Mutations in a minibinder against a Lysobacter TonB C-terminal domain-containing protein

The target is a TonB C-terminal domain-containing protein from Lysobacter.

Target sequence: MKLPVAVLALLPLAGSAAGFDARMAQARAAIATREGYAYDLALVPAIHAAMVKCVPPGRAAARRADAFTLVASVDPAGQVGNVQVRPVTPLSLCFGRELDAMKLQPPPRRPRGAGPHPILVQVHDTF

Starting minibinder: PFFVIDLGGRPAIIAQDPDEYTPEMIERAKRKGRRLANEENQEVVVFVPDPNGKFRRYEVEPER

The predicted pose of the binder on its target:
Amino acid sequence: MKLPVAVLALLPLAGSAAGFDARMAQARAAIATREGYAYDLALVPAIHAAMVKCVPPGRAAARRADAFTLVASVDPAGQVGNVQVRPVTPLSLCFGRELDAMKLQPPPRRPRGAGPHPILVQVHDTF
Amino acid sequence: PFFVIDLGGRPAIIAQDPDEYTPEMIERAKRKGRRLANEENQEVVVFVPDPNGKFRRYEVEPER
Repeated sequence: MKLPVAVLALLPLAGSAAGFDARMAQARAAIATREGYAYDLALVPAIHAAMVKCVPPGRAAARRADAFTLVASVDPAGQVGNVQVRPVTPLSLCFGRELDAMKLQPPPRRPRGAGPHPILVQVHDTF
Repeated sequence: PFFVIDLGGRPAIIAQDPDEYTPEMIERAKRKGRRLANEENQEVVVFVPDPNGKFRRYEVEPER
């Protein structure tokens, strides 16, 4: 029971049959459009704001940080939900919590019943 | 210090501290972007926040 089941099993409705990797693929598909790509670029200020809260500038923040991937959903009002991170670390949890607390720019419109807009943030280096 | 992320399959670098918006920091960010672009053989976008909260964008191409 020490598996990070909370990462995989906590979102059965959000993609239990699909899982984390399928959510990554859905987000990549959303980015494949011009509008989706432009939306991802527009997220940079929010990504920066969330990361600065978790890795503040200064000597204590000058350490190389572990890489992680975040998947989440953004509804038409810009509300973030269904946040998952891999791997689960103090940093990835902090970033996920900070991003979840934000109201983002509204995503591109999706057909009725298509669900919220999927997003993917892959952090490779935070030093 | 920089955040290195992937945006839609494209690498990006985000300079961390808007209070270090100086020519020297921008050049460091671009150099980091150049190294990454060469490693990935792919264009890298470098974002630098200024003190007003705006993000300057620099596109850095690989040399080969």

All structures and outcomes described here come from computational prediction, and none has been measured.

The first design makes the binder mutations F3R, R10E and P18E. Phe3, in the first strand, rests against target His48, Met51, Val52 and Thr126. Arg10, in the second strand, lies on target Tyr37, and loop residue Pro18 grazes target His48. The design is predicted to bind far worse, and the starting sequence is retained. No reliable binding arrangement emerges, so new contacts cannot be assigned. Placing a charge in the largely nonpolar site of Phe3 is one plausible cause.

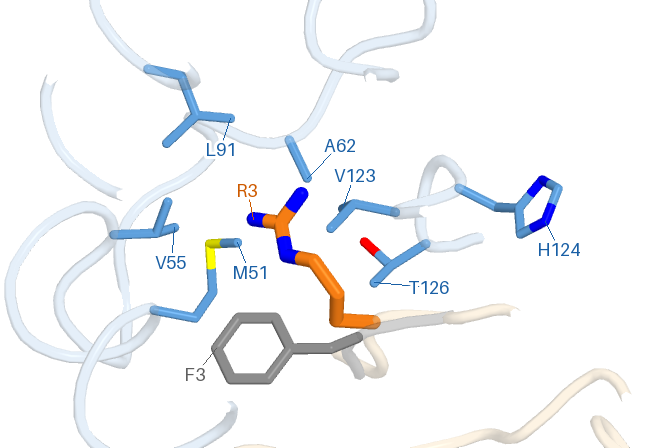
F3R near target Met51, Val55 and Thr126, with the old side chain gray, the new one orange and target residues blue. In every panel, a dashed line is a polar contact in that particular model; the discussion ignores those that don't recur across predictions.

Q16R alone changes a binder loop residue that hydrogen bonds through its backbone to target His48 and also bonds to the backbone of target Val55. Predicted affinity is higher, making this the best design so far. Arg16 keeps both bonds and adds contact with target Val52 and Pro57, although binder Asp17 and Pro49 lose their contacts. The longer side chain probably covers nonpolar surface while still donating a hydrogen bond.

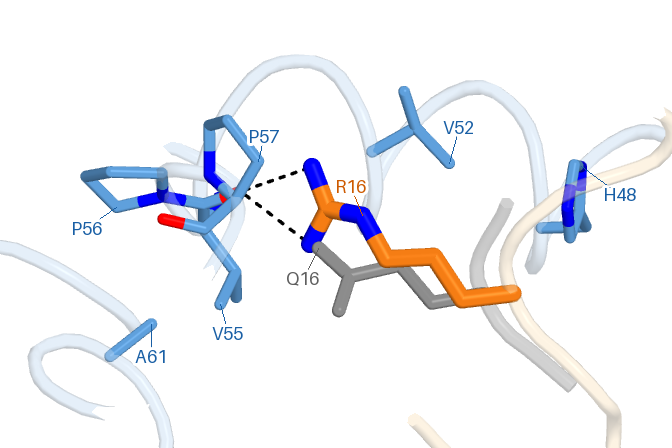
Q16R with target His48, Val52, Val55 and Pro57.

With Arg16 in place, the next design adds I5T, L7F and R57Q. In the binder's first strand, Ile5 touches target Ile47 and Val123, and Leu7 touches target Asp40. Arg57, in the fourth strand, only brushes target Leu41. The predicted effect is strongly negative. Phe7 gains target Val44 and Ile47, Thr5 keeps only Val123, and Gln57 remains peripheral. Polar threonine may suit this hydrophobic site poorly, or the new ring may crowd it.

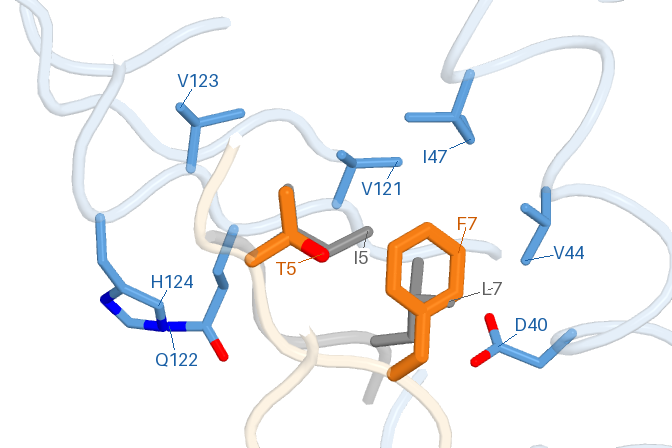
L7F and I5T with target Asp40, Val44, Ile47 and Val123.

F3I, L7I, R16H and V45I are tried together. Binder Phe3 now reaches target Val55 as well as its original partners, Leu7 meets Asp40, Arg16 holds the target from His48 to Pro57, and third-strand Val45 skims Tyr37. Predicted affinity is much lower. Ile3 retains only target Met51 and Thr126, and His16 touches Val52 without either hydrogen bond. These losses probably outweigh the new contacts of Ile7 with target Leu41 and Val44, while Ile45 stays marginal.

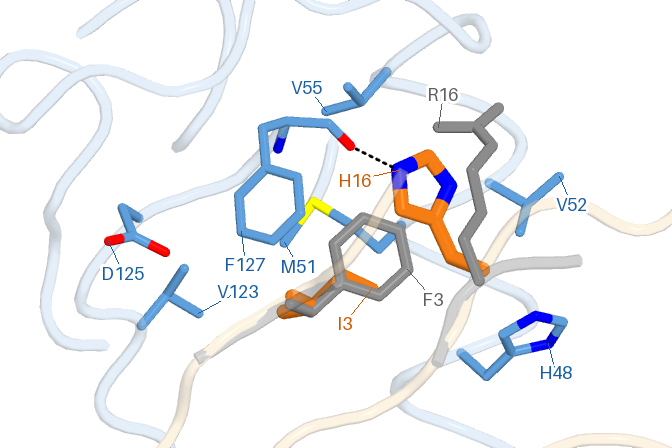
R16H and F3I with target His48, Met51, Val52 and Val55.

A12Y alone enlarges a residue in the binder's second strand that has no persistent contact with the target. This design is predicted to bind much worse. Tyr12 reaches target Leu41, but binder Ile5 loses target Ile47 and Arg16 loses target Pro57. In this sequence, the ring may shift the binder's seating at a cost greater than the new contact repays.

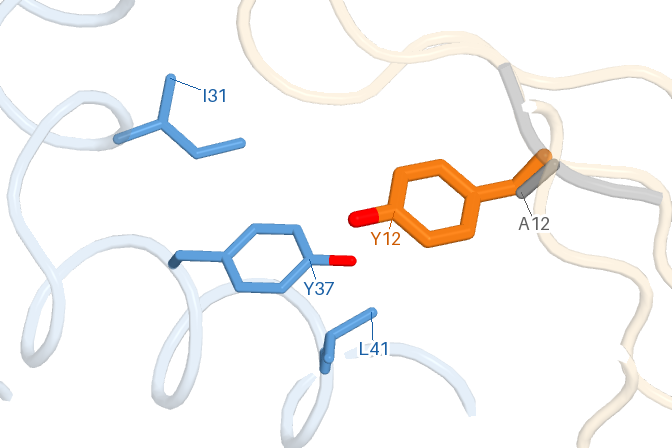
A12Y with target Ile31, Tyr37 and Leu41.

Another design combines V4L, R16E and F55Y. Binder Val4 pairs its backbone with target His124 and Asp125, Arg16 bonds to His48 and Val55, and fourth-strand Phe55 covers Val44, Pro45 and His48 on a target helix. The predicted effect is large and negative. Leu4 loses the Asp125 pairing, Glu16 nearly disengages, and Tyr55 trades Val44 for a hydrogen bond to His48. Glutamate cannot donate a side-chain bond to a backbone carbonyl, which may explain part of the decline.

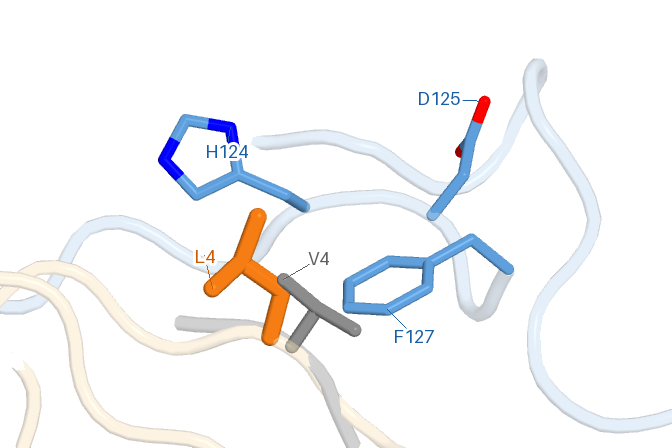
V4L with target His124, Asp125 and Phe127.

F3L, L7A and F55E replace three hydrophobic binder residues: Phe3 by target Met51 and Val52, Leu7 by Asp40, and Phe55 over Val44, Pro45 and His48. Predicted affinity falls sharply, and the model cannot place the binder with confidence. Removing both rings and shortening position 7 probably strips away too much nonpolar contact.

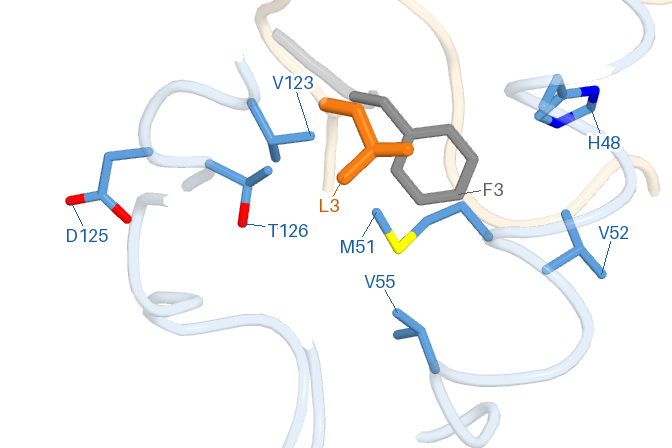
F3L with target His48, Met51, Val52 and Val55.

P1G, F3W and D6S alter the binder's N-terminal stretch. Pro1 is only marginally near target Phe127, Phe3 occupies the site around Met51, and Asp6 pairs its backbone with Gln122 and touches His124. The design is predicted to bind better, and all three mutations are carried forward. Trp3 contacts target Met51, Val52 and Val55, Ser6 adds a hydrogen bond to His124, and Gly1 remains marginal. Binder Gly8 also gains a backbone bond with target Leu120. Longer pairing with the target strand may account for the gain, but no single mutation can be credited.

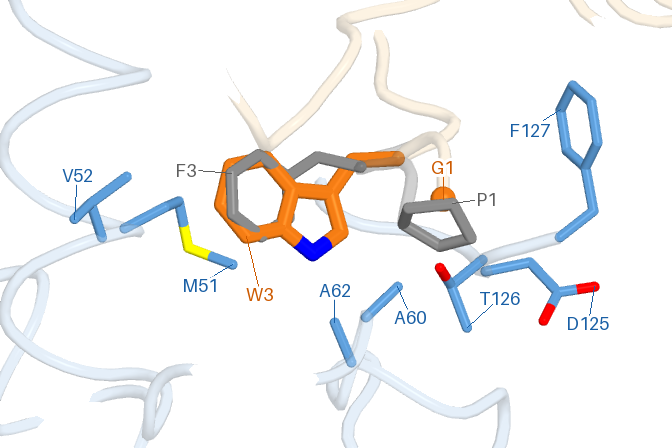
F3W and P1G with target Met51, Val52, Thr126 and Phe127.

On this new background come F2W, V4L, L7I and I14V. Binder Phe2 bonds through its backbone to target Thr126 and Phe127, Val4 pairs with His124 and Asp125, Leu7 meets Asp40 and Leu41, and second-strand Ile14 meets Val44 and His48. Predicted affinity is far lower. Trp2 loses the Thr126 bond and Ile7 exchanges Leu41 for Ile47, while Leu4 and Val14 keep most or all of their partners. These modest shifts do not explain so large a decline.

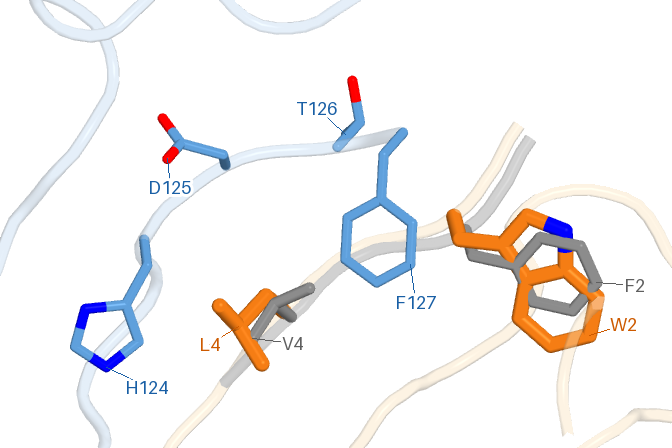
V4L and F2W with target His124, Asp125, Thr126 and Phe127.

V4L, L7E and F55Y act on the binder's pairing with target His124 and Asp125, its contact with Asp40 and Leu41, and its ring over Val44, Pro45 and His48, respectively. The design is predicted to bind far worse. Glu7 sits close to the like charge of target Asp40, a probable source of repulsion. Leu4 also loses the Asp125 pairing, and Tyr55 again gives up Val44 while bonding to His48.

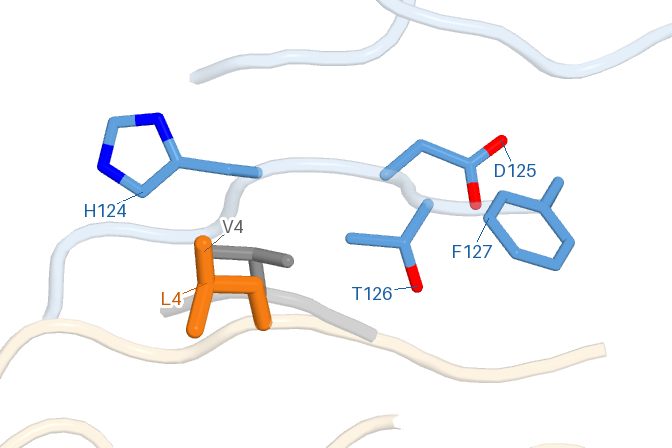
V4L with target His124, Asp125 and Thr126.

I5V, I13V, R16I and R57F follow. Binder Ile5 touches target Val123, second-strand Ile13 touches Phe127, Arg16 bonds to His48 and Val55, and Arg57 lies loosely near Leu41 and Ala42. The predicted effect is strongly negative. Val5 keeps its partner, but Val13 and Phe57 make no lasting contact, and Ile16 loses both hydrogen bonds. Losing this polar anchor is a likely contributor, since isoleucine has neither the reach nor the donors of arginine.

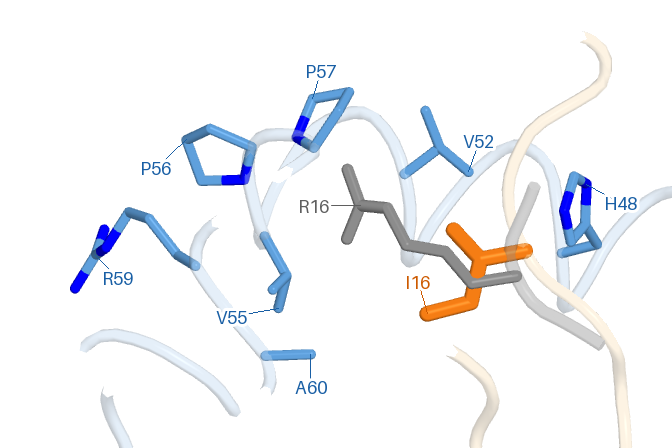
R16I with target His48, Val52, Val55 and Pro57.

The next design carries F2Y, I5L and G8L. Binder Phe2 engages target Thr126 and Phe127, Ile5 meets Val123, and Gly8, in the turn after the first strand, pairs with Leu120. Predicted affinity drops substantially. Leu5 keeps Val123, but Tyr2 loses its backbone bonds, and Leu8 trades the Leu120 bond for contact with target Ile31 and Asp40. The strand pairing appears to fray at both ends, perhaps partly because the turn needs glycine's flexibility.

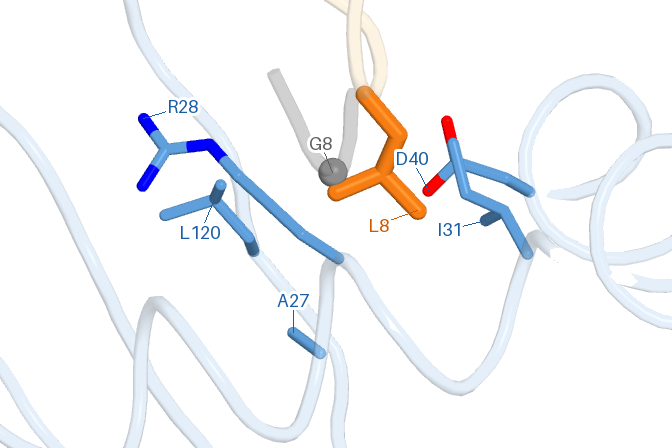
G8L with target Ile31, Asp40 and Leu120.

W3F, S6Y and G8F change binder Trp3, which lies on target Met51, Val52 and Val55, Ser6, which bonds to Gln122 and His124, and Gly8, which bonds to Leu120. This combination is predicted to bind much worse. Phe3 regains its earlier contacts, and Phe8 reaches target Ile31, Ala32 and Tyr37. However, the His124 bond from position 6 and the Leu120 pairing disappear, and binder Leu7 leaves Asp40 and Leu41. Bulk at position 8 again seems to displace the turn.

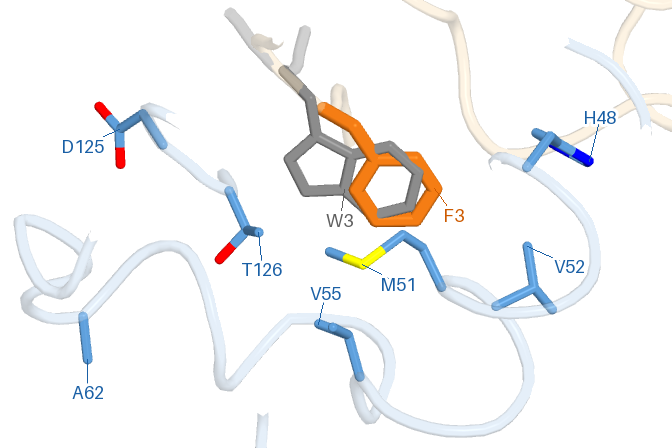
W3F with target His48, Met51, Val52 and Val55.

V4R, R10H and A12Y are then combined. Binder Val4 pairs with target His124 and Asp125, Arg10 touches Ile31 and Tyr37, and Ala12 makes no persistent contact. The predicted effect is positive, and this becomes the best design so far. Arg4 keeps the His124 pairing, His10 keeps Tyr37, and Tyr12 covers target Leu41 and Val44, while binder Leu7 moves from Leu41 to Val121. Because A12Y alone lowered predicted affinity earlier, its effect seems to depend on context. The smaller His10 may leave room for the ring, although this is not tested separately.

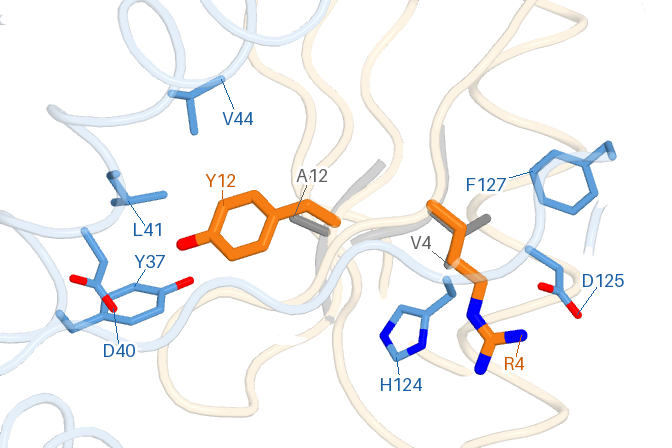
V4R and A12Y with target Leu41, Val44, His124 and Asp125.

To that design are added I13V, T22S, F47V and N52S. Binder Ile13 touches target Phe127, third-strand Phe47 touches Leu41 and Val44, and loop residues Thr22 and Asn52 have no lasting partners. Predicted affinity is higher, and all four mutations are kept. Val47 retains only Val44, Val13 and both serines make no stable contact, and binder Gly8 gains a backbone bond to target Asp40. With Tyr12 covering Leu41, a smaller residue 47 may relieve crowding, though the contacts do not establish this.

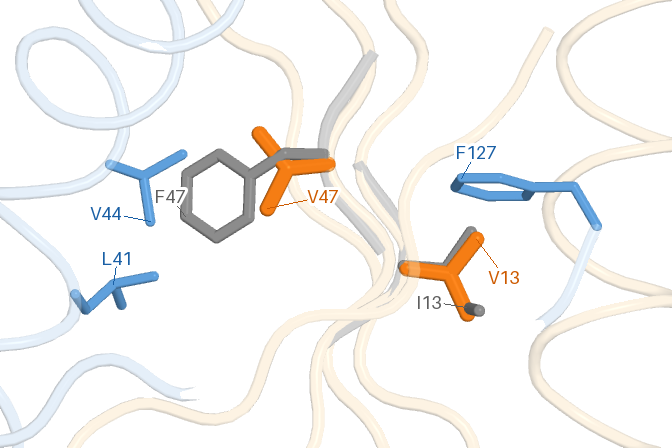
F47V and I13V with target Leu41, Val44 and Phe127.

R4Y, L7A and E43S come next. Binder Arg4 pairs with target His124, Leu7 sits among Asp40, Ile47 and Val121, and loop residue Glu43 hydrogen bonds to Tyr37. The design is predicted to bind far worse. Tyr4 preserves the pairing, but Ala7 scarcely reaches the target, Ser43 loses Tyr37, and binder Gly8 loses its Asp40 bond. Emptying the leucine's site probably contributes, as may the lost hydrogen bonds.

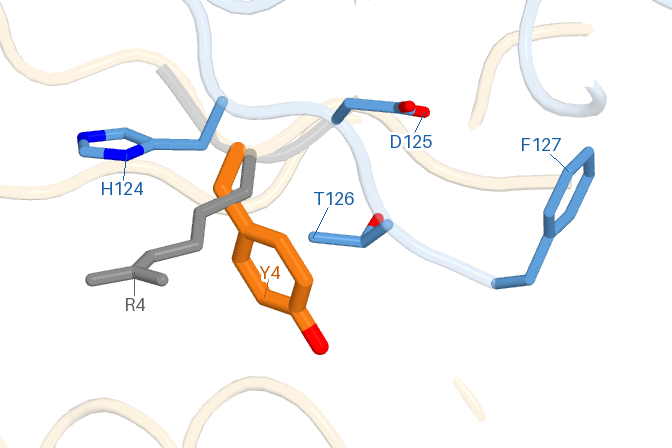
R4Y with target His124, Asp125 and Phe127.

F2M, L7M and G9Y replace binder Phe2, which touches target Phe127, Leu7, which meets Asp40, Ile47 and Val121, and loop residue Gly9, which skims Arg28, Leu120 and Gln122. Predicted affinity is lower, and the mutations are dropped. Met2 pairs with Phe127, Met7 exchanges Val121 for Leu43, Tyr9 touches Arg28, and binder Arg4 gains a salt bridge to target Asp125. Yet Gly8 loses its bonds to Asp40 and Leu120, suggesting that disturbance of the turn outweighs these gains.

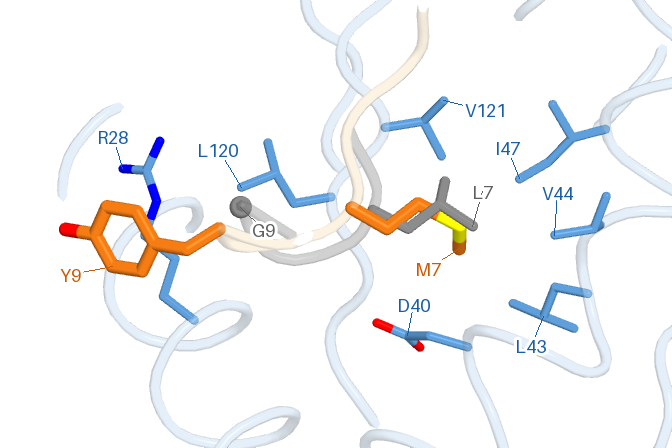
L7M and G9Y with target Arg28, Asp40, Leu43 and Ile47.

The best design overall carries P1G, F3W, V4R, D6S, R10H, A12Y, I13V, Q16R, T22S, F47V and N52S. It is predicted to bind far better than the starting design, with a confidently modelled interface.

Final sequence: GFWRISLGGHPYVIARDPDEYSPEMIERAKRKGRRLANEENQEVVVVVPDPSGKFRRYEVEPER

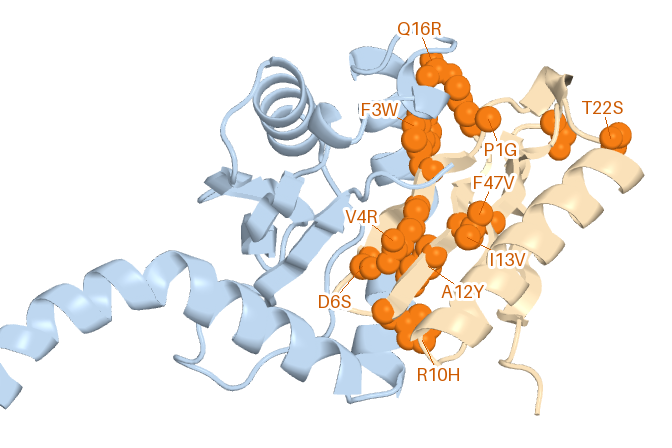
The final complex, with the target pale blue, the binder pale orange and side chains that differ from the start as orange spheres.

For this target, the predictions favor a binder strand that pairs through positions 4, 6 and 8 with target His124, Gln122 and Leu120. Along that stretch they favor an aromatic residue at 3 against target Met51, Val52 and Val55, isoleucine at 5 against Val123, a small polar residue at 6, leucine at 7 between Ile47 and Val121, and glycines at 8 and 9. The target helix from Leu41 to His48 suits nonpolar cover from binder Ile14 and Phe55, with Tyr12 and Val47 favored only alongside their accompanying mutations. Arginine at 16, bonding to the backbone of target Val55, is the only individually isolated gain.

The predictions disfavor a negative charge beside target Asp40, bulky residues in the binder's turn, nonaromatic residues at 3, and replacement of Leu7, Arg16 or Phe55. Most of this evidence comes from combined mutations, but it repeatedly suggests that added side-chain contact does not compensate for lost hydrogen bonds to the target backbone.